# Designing a minibinder against a diamine acetyltransferase 2-like protein

The target is a diamine acetyltransferase 2-like protein from Chelicerata.

Target sequence: MSLFSIRPATKDDCKDIVRLMKEMAENERMPNGFKVDEKTLQKDGFGKRPFYYCFVAELNKEELSAGIVGYVLYFFTYSTWEGRSIYVQDLYVSPQYRRRGMGSALQKRTVQAGIENECSRVNFALLNRNTFSIEFYKKQGAIDLTETEGWNVFRLKKDDLFRLAEK

Starting binder sequence: SRDFSGMTPEEIFEELYELALEAIEEGDLDGLEEVLDEFEEAYEEAERTGRADEVPDAKNQLEDAQQVFDLLLNQ

Predicted starting complex, target first:
């Protein structure tokens, strides 16, 4: 009997996914301002036009306090050179359930979704301080685009968007 | 488990960091598991003795290494 299963998230999973997102933000000491809530996640992922996709790791046949203990959240992007791509925003397993292959299973399912959708590549970002993850992904063949191709990542915040749209 | 007698928390985590990195570079799953067990024990001891402030990066390092182990498992 398998300990867990990987499945597509449903709208009803969003409370648990937000709980896990908050765990992840706290564990990684991210800046303040985690603002996505259950309602926003439901609207953005399960409406007419999804802005993201998600798989969850679910514990099998428990009595059942935990249920959902990991997730991967991704969305499609487009390269004008190579076509469809996946961007992986989050891959997370709650600490108590690590070392059981859930991270590997989530990763494999996401790669499979990319293949099923004819994607040519998977993109993601790593914090510089996560040096073990950086080493791991480099061994898997991932390429640091900042280092090798000179790309920088930029962001305009909401106030800047309003200002720029006014001209 | 390794004998860290006479070492500060900073010295212990510095050594554990290098061991974990070597295991990842070599694809040594068993070695990484052993180091993770020692990481967890050392961090719990630092918290228990009120010395976690001496190793402010240790929790993130442990988190990062655990995620890598979970990605390696069943590869």
């Amino acid at each position: 009997m398998s300990l867990f299963s990987i499945r597509p998230a449903t709208k009803d999973d969003c409370k648990d996914i937000v709980r896990l997102m908050k765990e992840m933000a706290e564990n990684e000491r991210m800046p303040n301002g985690f603002k996505v809530d259950e309602k926003t996640l439901q609207k953005d992922g399960f409406g007419k036009r999804p802005f993201y996709y998600c798989f969850v790791a679910e514990l099998n046949k428990e009595e059942l306090s935990a249920g959902i203990v990991g997730y991967v959240l991704y969305f499609f992007t487009y390269s004008t050179w190579e076509g469809r791509s996946i961007y992986v925003q989050d891959l997370y397993v709650s600490p108590q359930y690590r070392r059981r292959g859930m991270g590997s299973a989530l990763q494999k399912r996401t790669v499979q979704a990319g293949i099923e959708n004819e994607c040519s590549r998977v993109n993601f970002a790593l914090l510089n301080r996560n040096t073990f993850s950086i080493e791991f992904y480099k061994k898997q063949g991932a390429i640091d685009l900042t280092e090798t191709e000179g790309w920088n990542v930029f962001r305009l915040k909401k106030d800047d968007l309003f200002r720029l749209a006014e001209k | 488990s390794r004998d860290f007698s006479g070492m500060t928390p900073e010295e212990i985590f510095e050594e554990l960091y290098e061991l974990a990195l070597e295991a990842i570079e070599e694809g040594d799953l068993d070695g990484l598991e052993e180091v993770l067990d020692e990481f967890e024990e050392a961090y719990e001891e630092a918290e228990r003795t009120g010395r976690a402030d001496e190793v402010p990066d240790a929790k993130n390092q442990l988190e990062d290494a655990q995620q890598v182990f979970d990605l390696l498992l069943n590869q």

All structures and binding effects here are computed predictions, not measurements.

## Contacts along the target's Thr131–Lys139 helix

I'm curious: is Asp64Glu, in binder helix 3, predicted to hold the target more firmly than the starting sequence does?

Result: No, far less firmly. The binder's Asp64 hydrogen-bonds to the backbone of the target's Thr131, Phe132 and Ser133, and to the Ser133 side chain. A carboxylate suits the start of a helix, where backbone NH groups lack partners. Glu64 makes no lasting contact and the binder sits differently, suggesting that this sequence accommodates the longer side chain poorly.

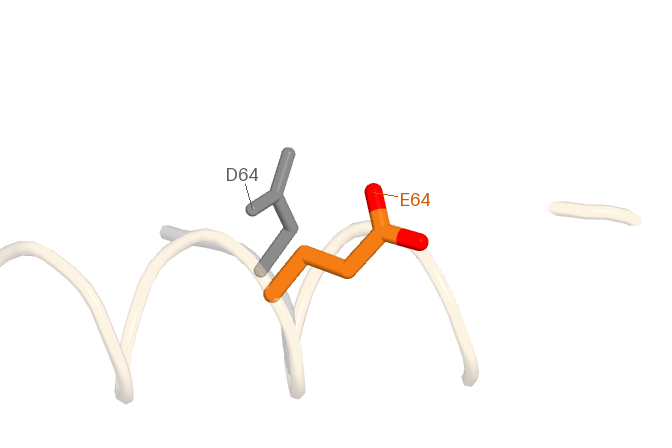
Asp64Glu with the old binder laid onto the new pose, the old side chain gray and the new one orange; target residues, blue in these close-ups, are too distant to be drawn. Throughout, dashed lines are the polar contacts of just the one model drawn; the text follows the consensus of the predictions, so the two can differ.

Which direction does predicted affinity move with Glu25His, in binder helix 1?

Result: Upward. Glu25 sits near the like charge of the target's Glu135. His25 hydrogen-bonds to that residue and rests against the target's Lys139, keeping the backbone hydrogen bond there. Trading repulsion for a hydrogen bond plausibly helps in this setting, even though the binder's Gln75 loses its bond to the target's Gln140. This variant becomes the parent sequence, on which further substitutions are made.

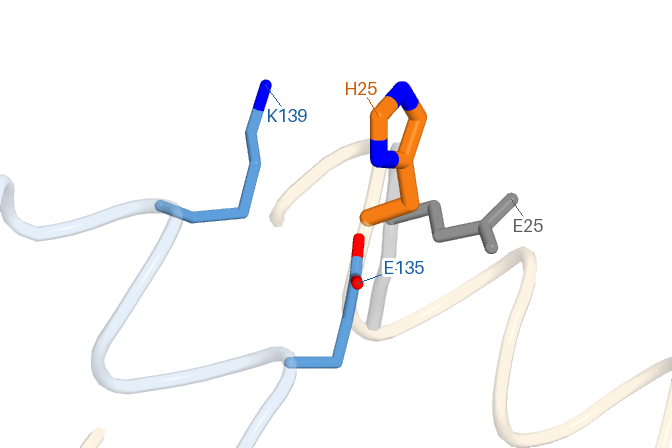
Glu25His with the target's Glu135 and Lys139.

## Polar contacts and their neighbours across the binder's helices

What is Leu36Asp + Asn60Tyr, in binder helices 2 and 3, predicted to do to the interaction?

Result: It loosens it. Leu36 lies against the target's Arg99, which Asp36 hardly reaches despite its opposite charge, and the binder's Glu40 loses its salt bridge to that arginine. Tyr60 gives up a hydrogen bond to the target's Asn130 for one to Arg29. Weaker contact with Arg99 may be the cost, but the two substitutions cannot be separated.

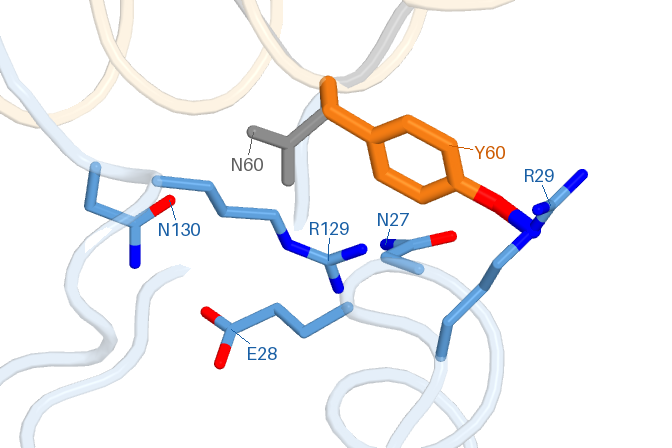
Asn60Tyr with the target's Asn27, Glu28, Arg29, Arg129 and Asn130.

Assume Glu40Asp + Asn60Ser + Gln75Ser are introduced, in binder helix 2, helix 3 and the tail. Is binding predicted to drop?

Result: Yes, it is predicted to drop. Asp40 keeps the salt bridge to the target's Arg99. Ser60, however, loses contact with the target's Arg129 and Asn130, and Ser75 loses the hydrogen bond to the target's Gln107. The serines may simply be too short to reach these partners.

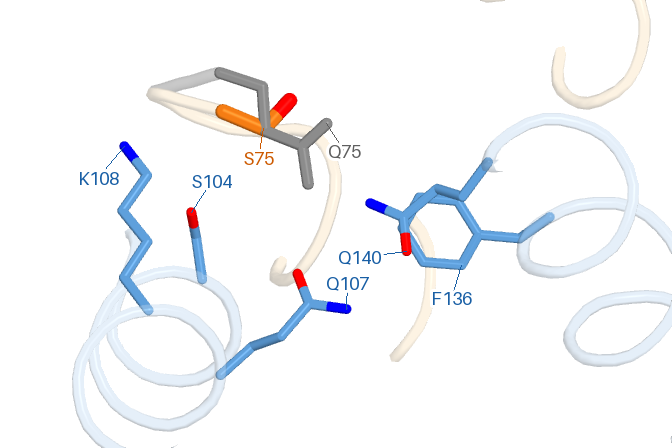
Gln75Ser with the target's Ser104, Gln107, Lys108, Phe136 and Gln140.

Is Asp64Glu a predicted upgrade now that the parent sequence carries His25?

Result: No, a large downgrade. The model finds no reliable placement for the binder, so there are no new contacts to interpret. His25 apparently cannot compensate for disturbing the aspartate's hydrogen bonds to the target's Thr131 through Ser133.

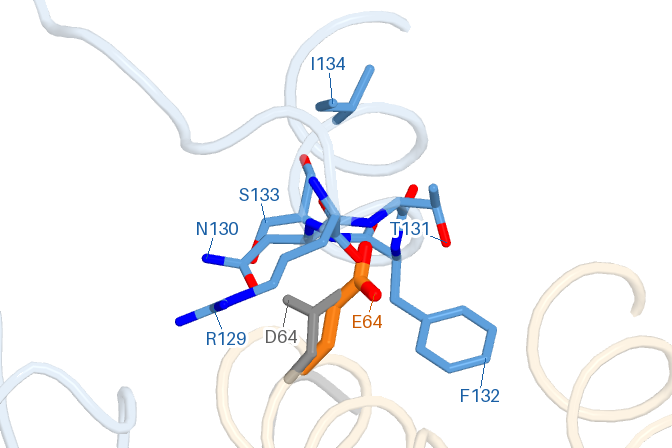
Asp64Glu, laid onto the earlier design's pose, with the target's Arg129 through Ile134.

Does Ile24Ala + His25Glu, in binder helix 1, give a firmer predicted hold than the parent sequence?

Result: No, a far weaker one, with no dependable binding arrangement. Ile24 normally nestles against the target's Phe132, Glu135 and Phe136, and alanine has little bulk to offer them. Because His25Glu merely restores the starting residue, this variant is the starting binder with only Ile24Ala. That points to the lost isoleucine as the main problem.

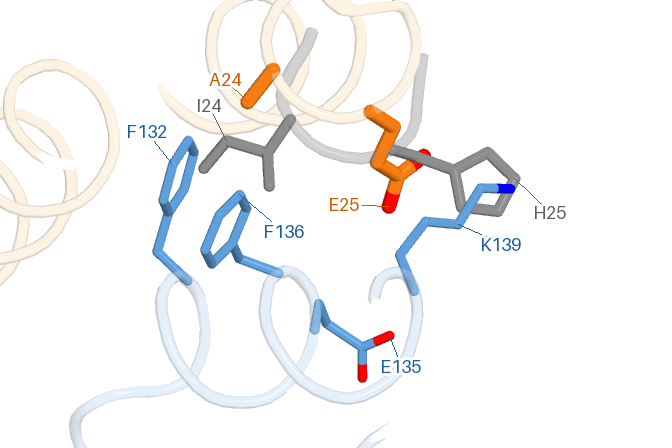
Ile24Ala + His25Glu with the target's Phe132, Glu135, Phe136 and Lys139.

Which way does predicted affinity go with Glu40Trp + Asp64Leu, in binder helices 2 and 3?

Result: Sharply downward. Trp40 forfeits the salt bridge to the target's Arg99 and finds no stable replacement. Leu64 touches the target's Asn130, but its side chain cannot accept hydrogen bonds. The binder's Glu63 and Gln66 also lose their side-chain bonds to the target's Arg98. Removing either carboxylate could contribute, and a few new contacts elsewhere do not make up the difference.

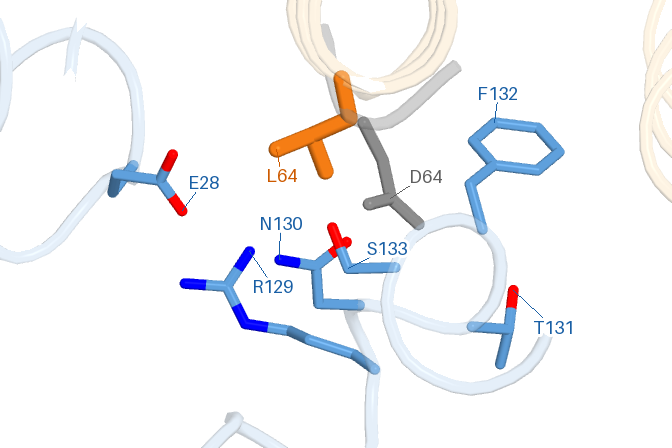
Asp64Leu with the target's Glu28 and Arg129 through Ser133.

Say what Leu36Asp + Gln67Glu + Leu73Lys, in binder helix 2, helix 3 and the tail, does to the modelled interaction.

Result: It loosens it. Asp36 again falls largely out of contact with the target's Arg99. Glu67 gains a salt bridge to the target's Arg98, but also approaches the negative Glu28. Lys73 preserves leucine's contacts with the target's Arg99 through Gly101, while bringing positive charge to an arginine-rich loop. Any of the three could be responsible.

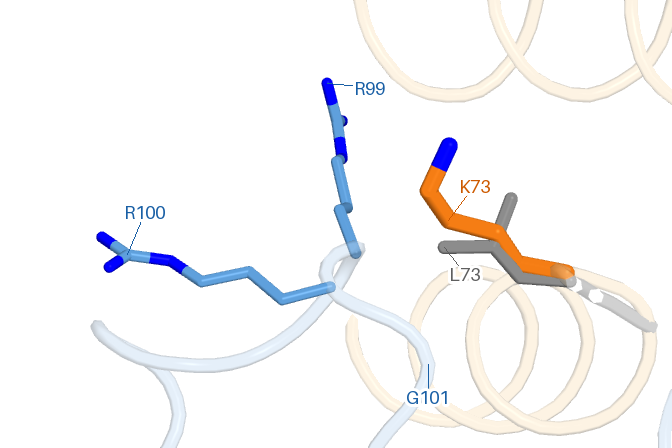
Leu73Lys with the target's Arg99, Arg100 and Gly101.

## Packing around the target's Phe132, Phe136 and Arg99

Suppose Tyr17Phe is made in binder helix 1. Is binding predicted to fall?

Result: No, it is predicted to stay about level. Removing the hydroxyl costs a hydrogen bond to the target's Thr131, but the ring lies against both Thr131 and Phe132. That bond seems dispensable. The parent sequence keeps Tyr17.

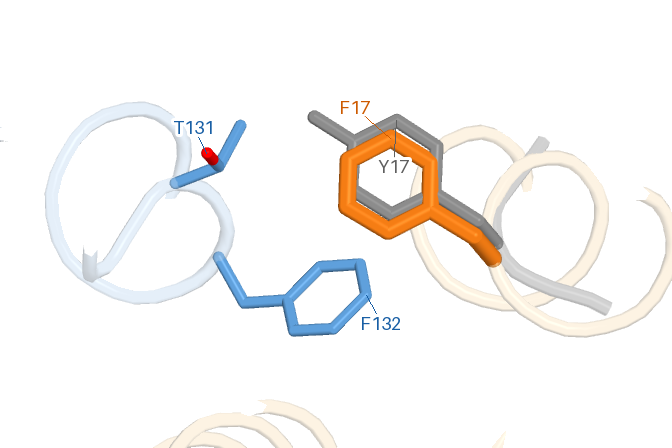
Tyr17Phe with the target's Thr131 and Phe132.

Is Leu72Phe, at the end of binder helix 3, a predicted upgrade?

Result: No, a downgrade. Both side chains contact the target's Phe136, and the binder's Phe39 even gains contact with the target's Phe132. The contacts do not explain the loss, though a rigid ring may fit less comfortably than an aliphatic chain.

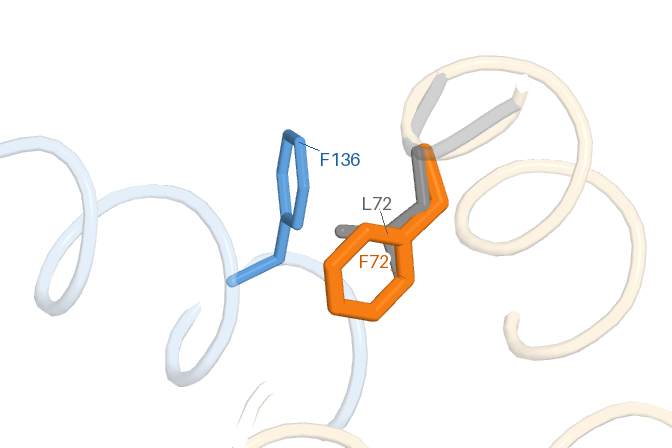
Leu72Phe with the target's Phe136.

What about its neighbour: is Leu71Phe expected to bind the target more firmly than the parent sequence?

Result: No, less firmly. Leu71 fits among the target's Gln107, Phe136 and Tyr137. Phe71 keeps these partners and adds Ser104, so lost contacts are not the explanation. The space may suit leucine's shape better than a larger, flat ring.

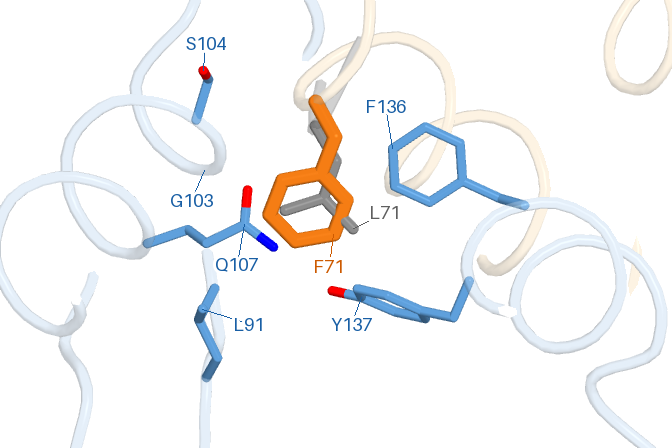
Leu71Phe with the target's Leu91, Gly103, Ser104, Gln107, Phe136 and Tyr137.

Where does predicted affinity move with Phe39Glu + Phe69Leu, in binder helices 2 and 3?

Result: Far downward. Phe39 only grazes the target's Phe132, and Glu39 has no consistent target partner. Leu69 still meets the target's Arg99, although the binder's Gln66 loses its hydrogen bond to Arg98. These changes seem small for such a loss. The phenylalanines may also support the binder's own fold, but that is conjecture.

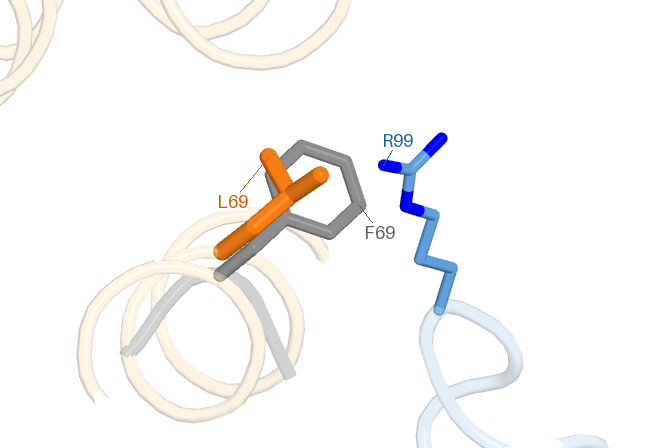
Phe69Leu with the target's Arg99.

What does Ala20Arg, in binder helix 1, do to the predicted interaction?

Result: It loosens it greatly, and no credible complex emerges. Ala20 sits directly against the target's Phe132, a ring also surrounded by binder residues 17, 21, 24, 65 and 68. A long, charged side chain probably has no room in this nonpolar cluster.

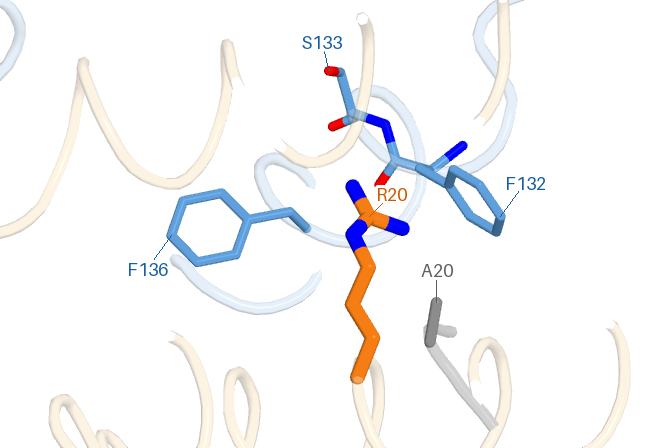
Ala20Arg with the target's Phe132, Ser133 and Phe136.

## The binder's helix 1, helix 3 and tail

Assume His25Arg + Leu72Met are introduced, in binder helices 1 and 3. Is binding predicted to drop?

Result: No, it is predicted to rise. Arg25 forms a salt bridge with the target's Glu135 and retains the backbone hydrogen bond to Lys139. Met72 keeps contact with the target's Phe136, where its flexibility may help. Either could supply the gain, and both pass into the new parent sequence.

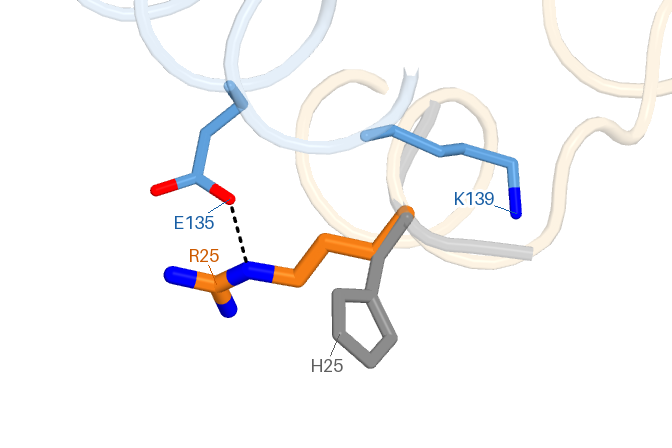
His25Arg with the target's Glu135 and Lys139.

Is Asn60Tyr + Asp64Glu, both in binder helix 3, a predicted upgrade?

Result: No, more of a sidegrade. Tyr60 leans on the target's Asn27 and Arg29, whereas Asn60 makes only glancing contacts in this parent. Glu64 now keeps the hydrogen bonds to the target's Phe132 and Ser133, missing the one to Thr131. Glutamate can therefore be tolerated, perhaps thanks to Tyr60 or to the parent's Arg25 and Met72. The parent sequence is unchanged.

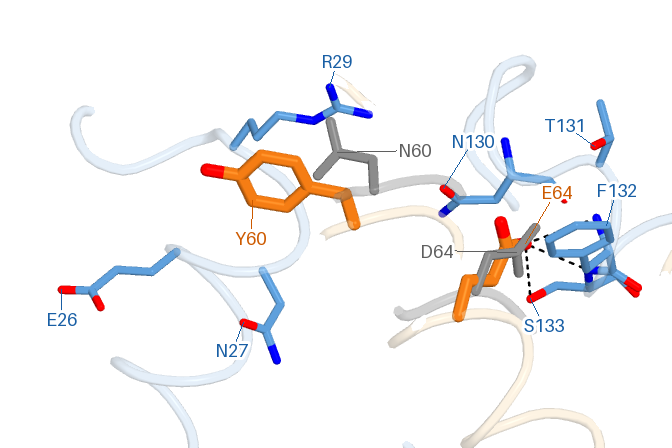
Asn60Tyr + Asp64Glu with the target's Glu26, Asn27, Arg29 and Asn130 through Ser133.

Is Tyr17Phe + Gln67Met + Leu73Ile, in binder helix 1, helix 3 and the tail, predicted to grip more firmly than the parent sequence?

Result: Yes, more firmly. Met67 trades a hydrogen bond to the target's Glu28 for nonpolar contact with Val93, while staying against Arg98. Ile73 retains contact with the target's Arg99 through Gly101, and the binder's Asn74 gains a backbone hydrogen bond to the target's Lys108. Phe17 covers the target's Thr131 and Phe132 as before. Its earlier neutrality hints that the other two matter more, though neither is isolated. All three join the parent sequence.

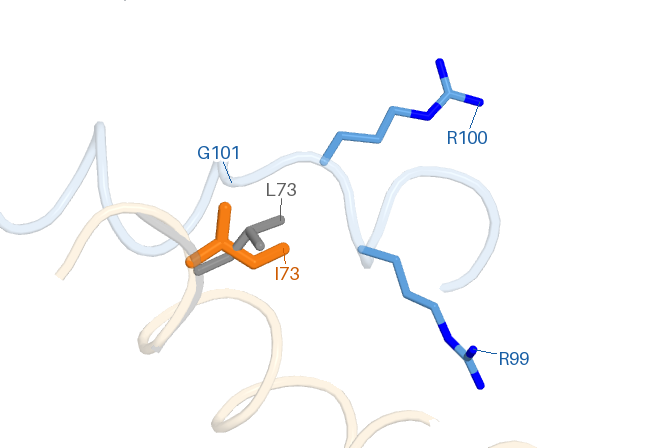
Leu73Ile with the target's Arg99, Arg100 and Gly101.

Which direction does predicted affinity take with Phe17Met + Arg25Gln + Glu26Phe, all in binder helix 1?

Result: Downward. Met17 still touches the target's Phe132 but no longer Thr131. Gln25 stays against the target's Glu135 without a salt bridge. Phe26 finds no steady partner, where Glu26 brushes the target's Lys139. The loss cannot be assigned to any one substitution.

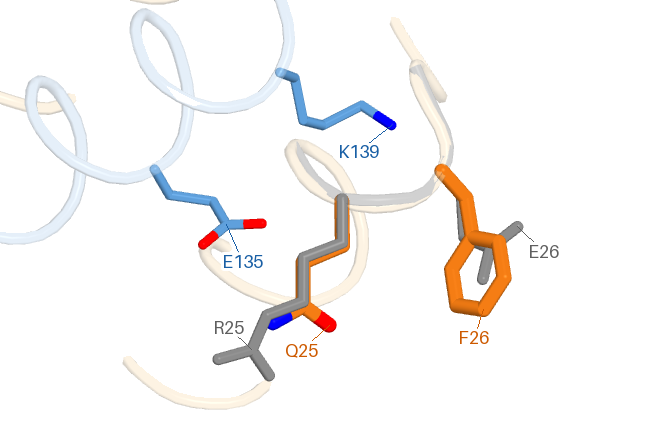
Arg25Gln + Glu26Phe with the target's Glu135 and Lys139.

Say what Arg25Glu alone does to the modelled interaction.

Result: Nothing notable; the interaction holds. Glu25 replaces the salt bridge with a like charge beside the target's Glu135, yet still lies against it and keeps the backbone hydrogen bond to Lys139. The salt bridge thus seems unnecessary in this parent, which also makes its loss a doubtful explanation for the previous variant. The parent sequence keeps Arg25.

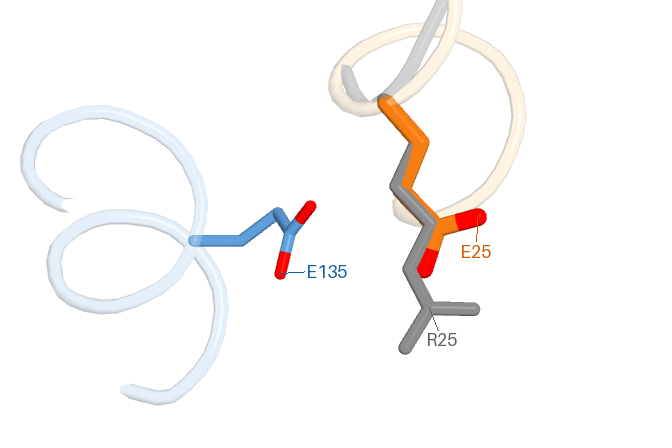
Arg25Glu with the target's Glu135.

## What the target wants from a binder

The best design carries Tyr17Phe + Glu25Arg + Gln67Met + Leu72Met + Leu73Ile. It is predicted to bind far better than the starting binder, with a confidently modelled interface.

Final binder sequence: SRDFSGMTPEEIFEELFELALEAIREGDLDGLEEVLDEFEEAYEEAERTGRADEVPDAKNQLEDAQMVFDLMINQ

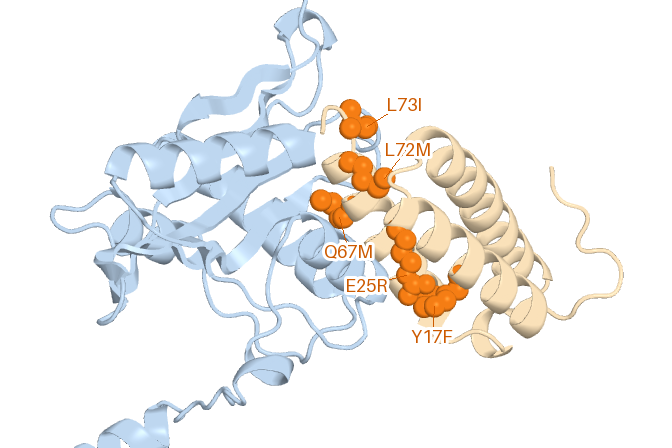
The whole final complex, with the target pale blue, the binder pale orange and side chains that differ from the start as orange spheres.

The predictions favor a close nonpolar fit around the target's Phe132 and Phe136. On the binder, that means an aromatic ring at 17, small alanine at 20, isoleucine at 24, leucine at 71 and methionine or leucine at 72. Met67 and Ile73 belong to a favorable combination beside the target's Val93 and its Arg98 to Gly101 loop.

Among the binder's polar residues, Asp64 is the safest partner for the target's backbone at Thr131 through Ser133, with glutamate tolerated in only one setting. Asp70, never varied, similarly hydrogen-bonds to the target's backbone from Arg99 to Gly103. The binder's Leu36, Phe69 and acidic residues at 37 and 40 meet the target's Arg99, while Glu63 and Gln66 engage Arg98. Histidine or arginine at binder position 25 complements the target's Glu135, although charge there matters little in the final design.

The predictions argue against arginine at binder position 20, alanine at 24 and phenylalanine at 71 or 72. They also suggest caution with aspartate at 36, a nonpolar residue at 64 and replacement of Phe39 or Phe69, changes that fare poorly but appear only in combinations.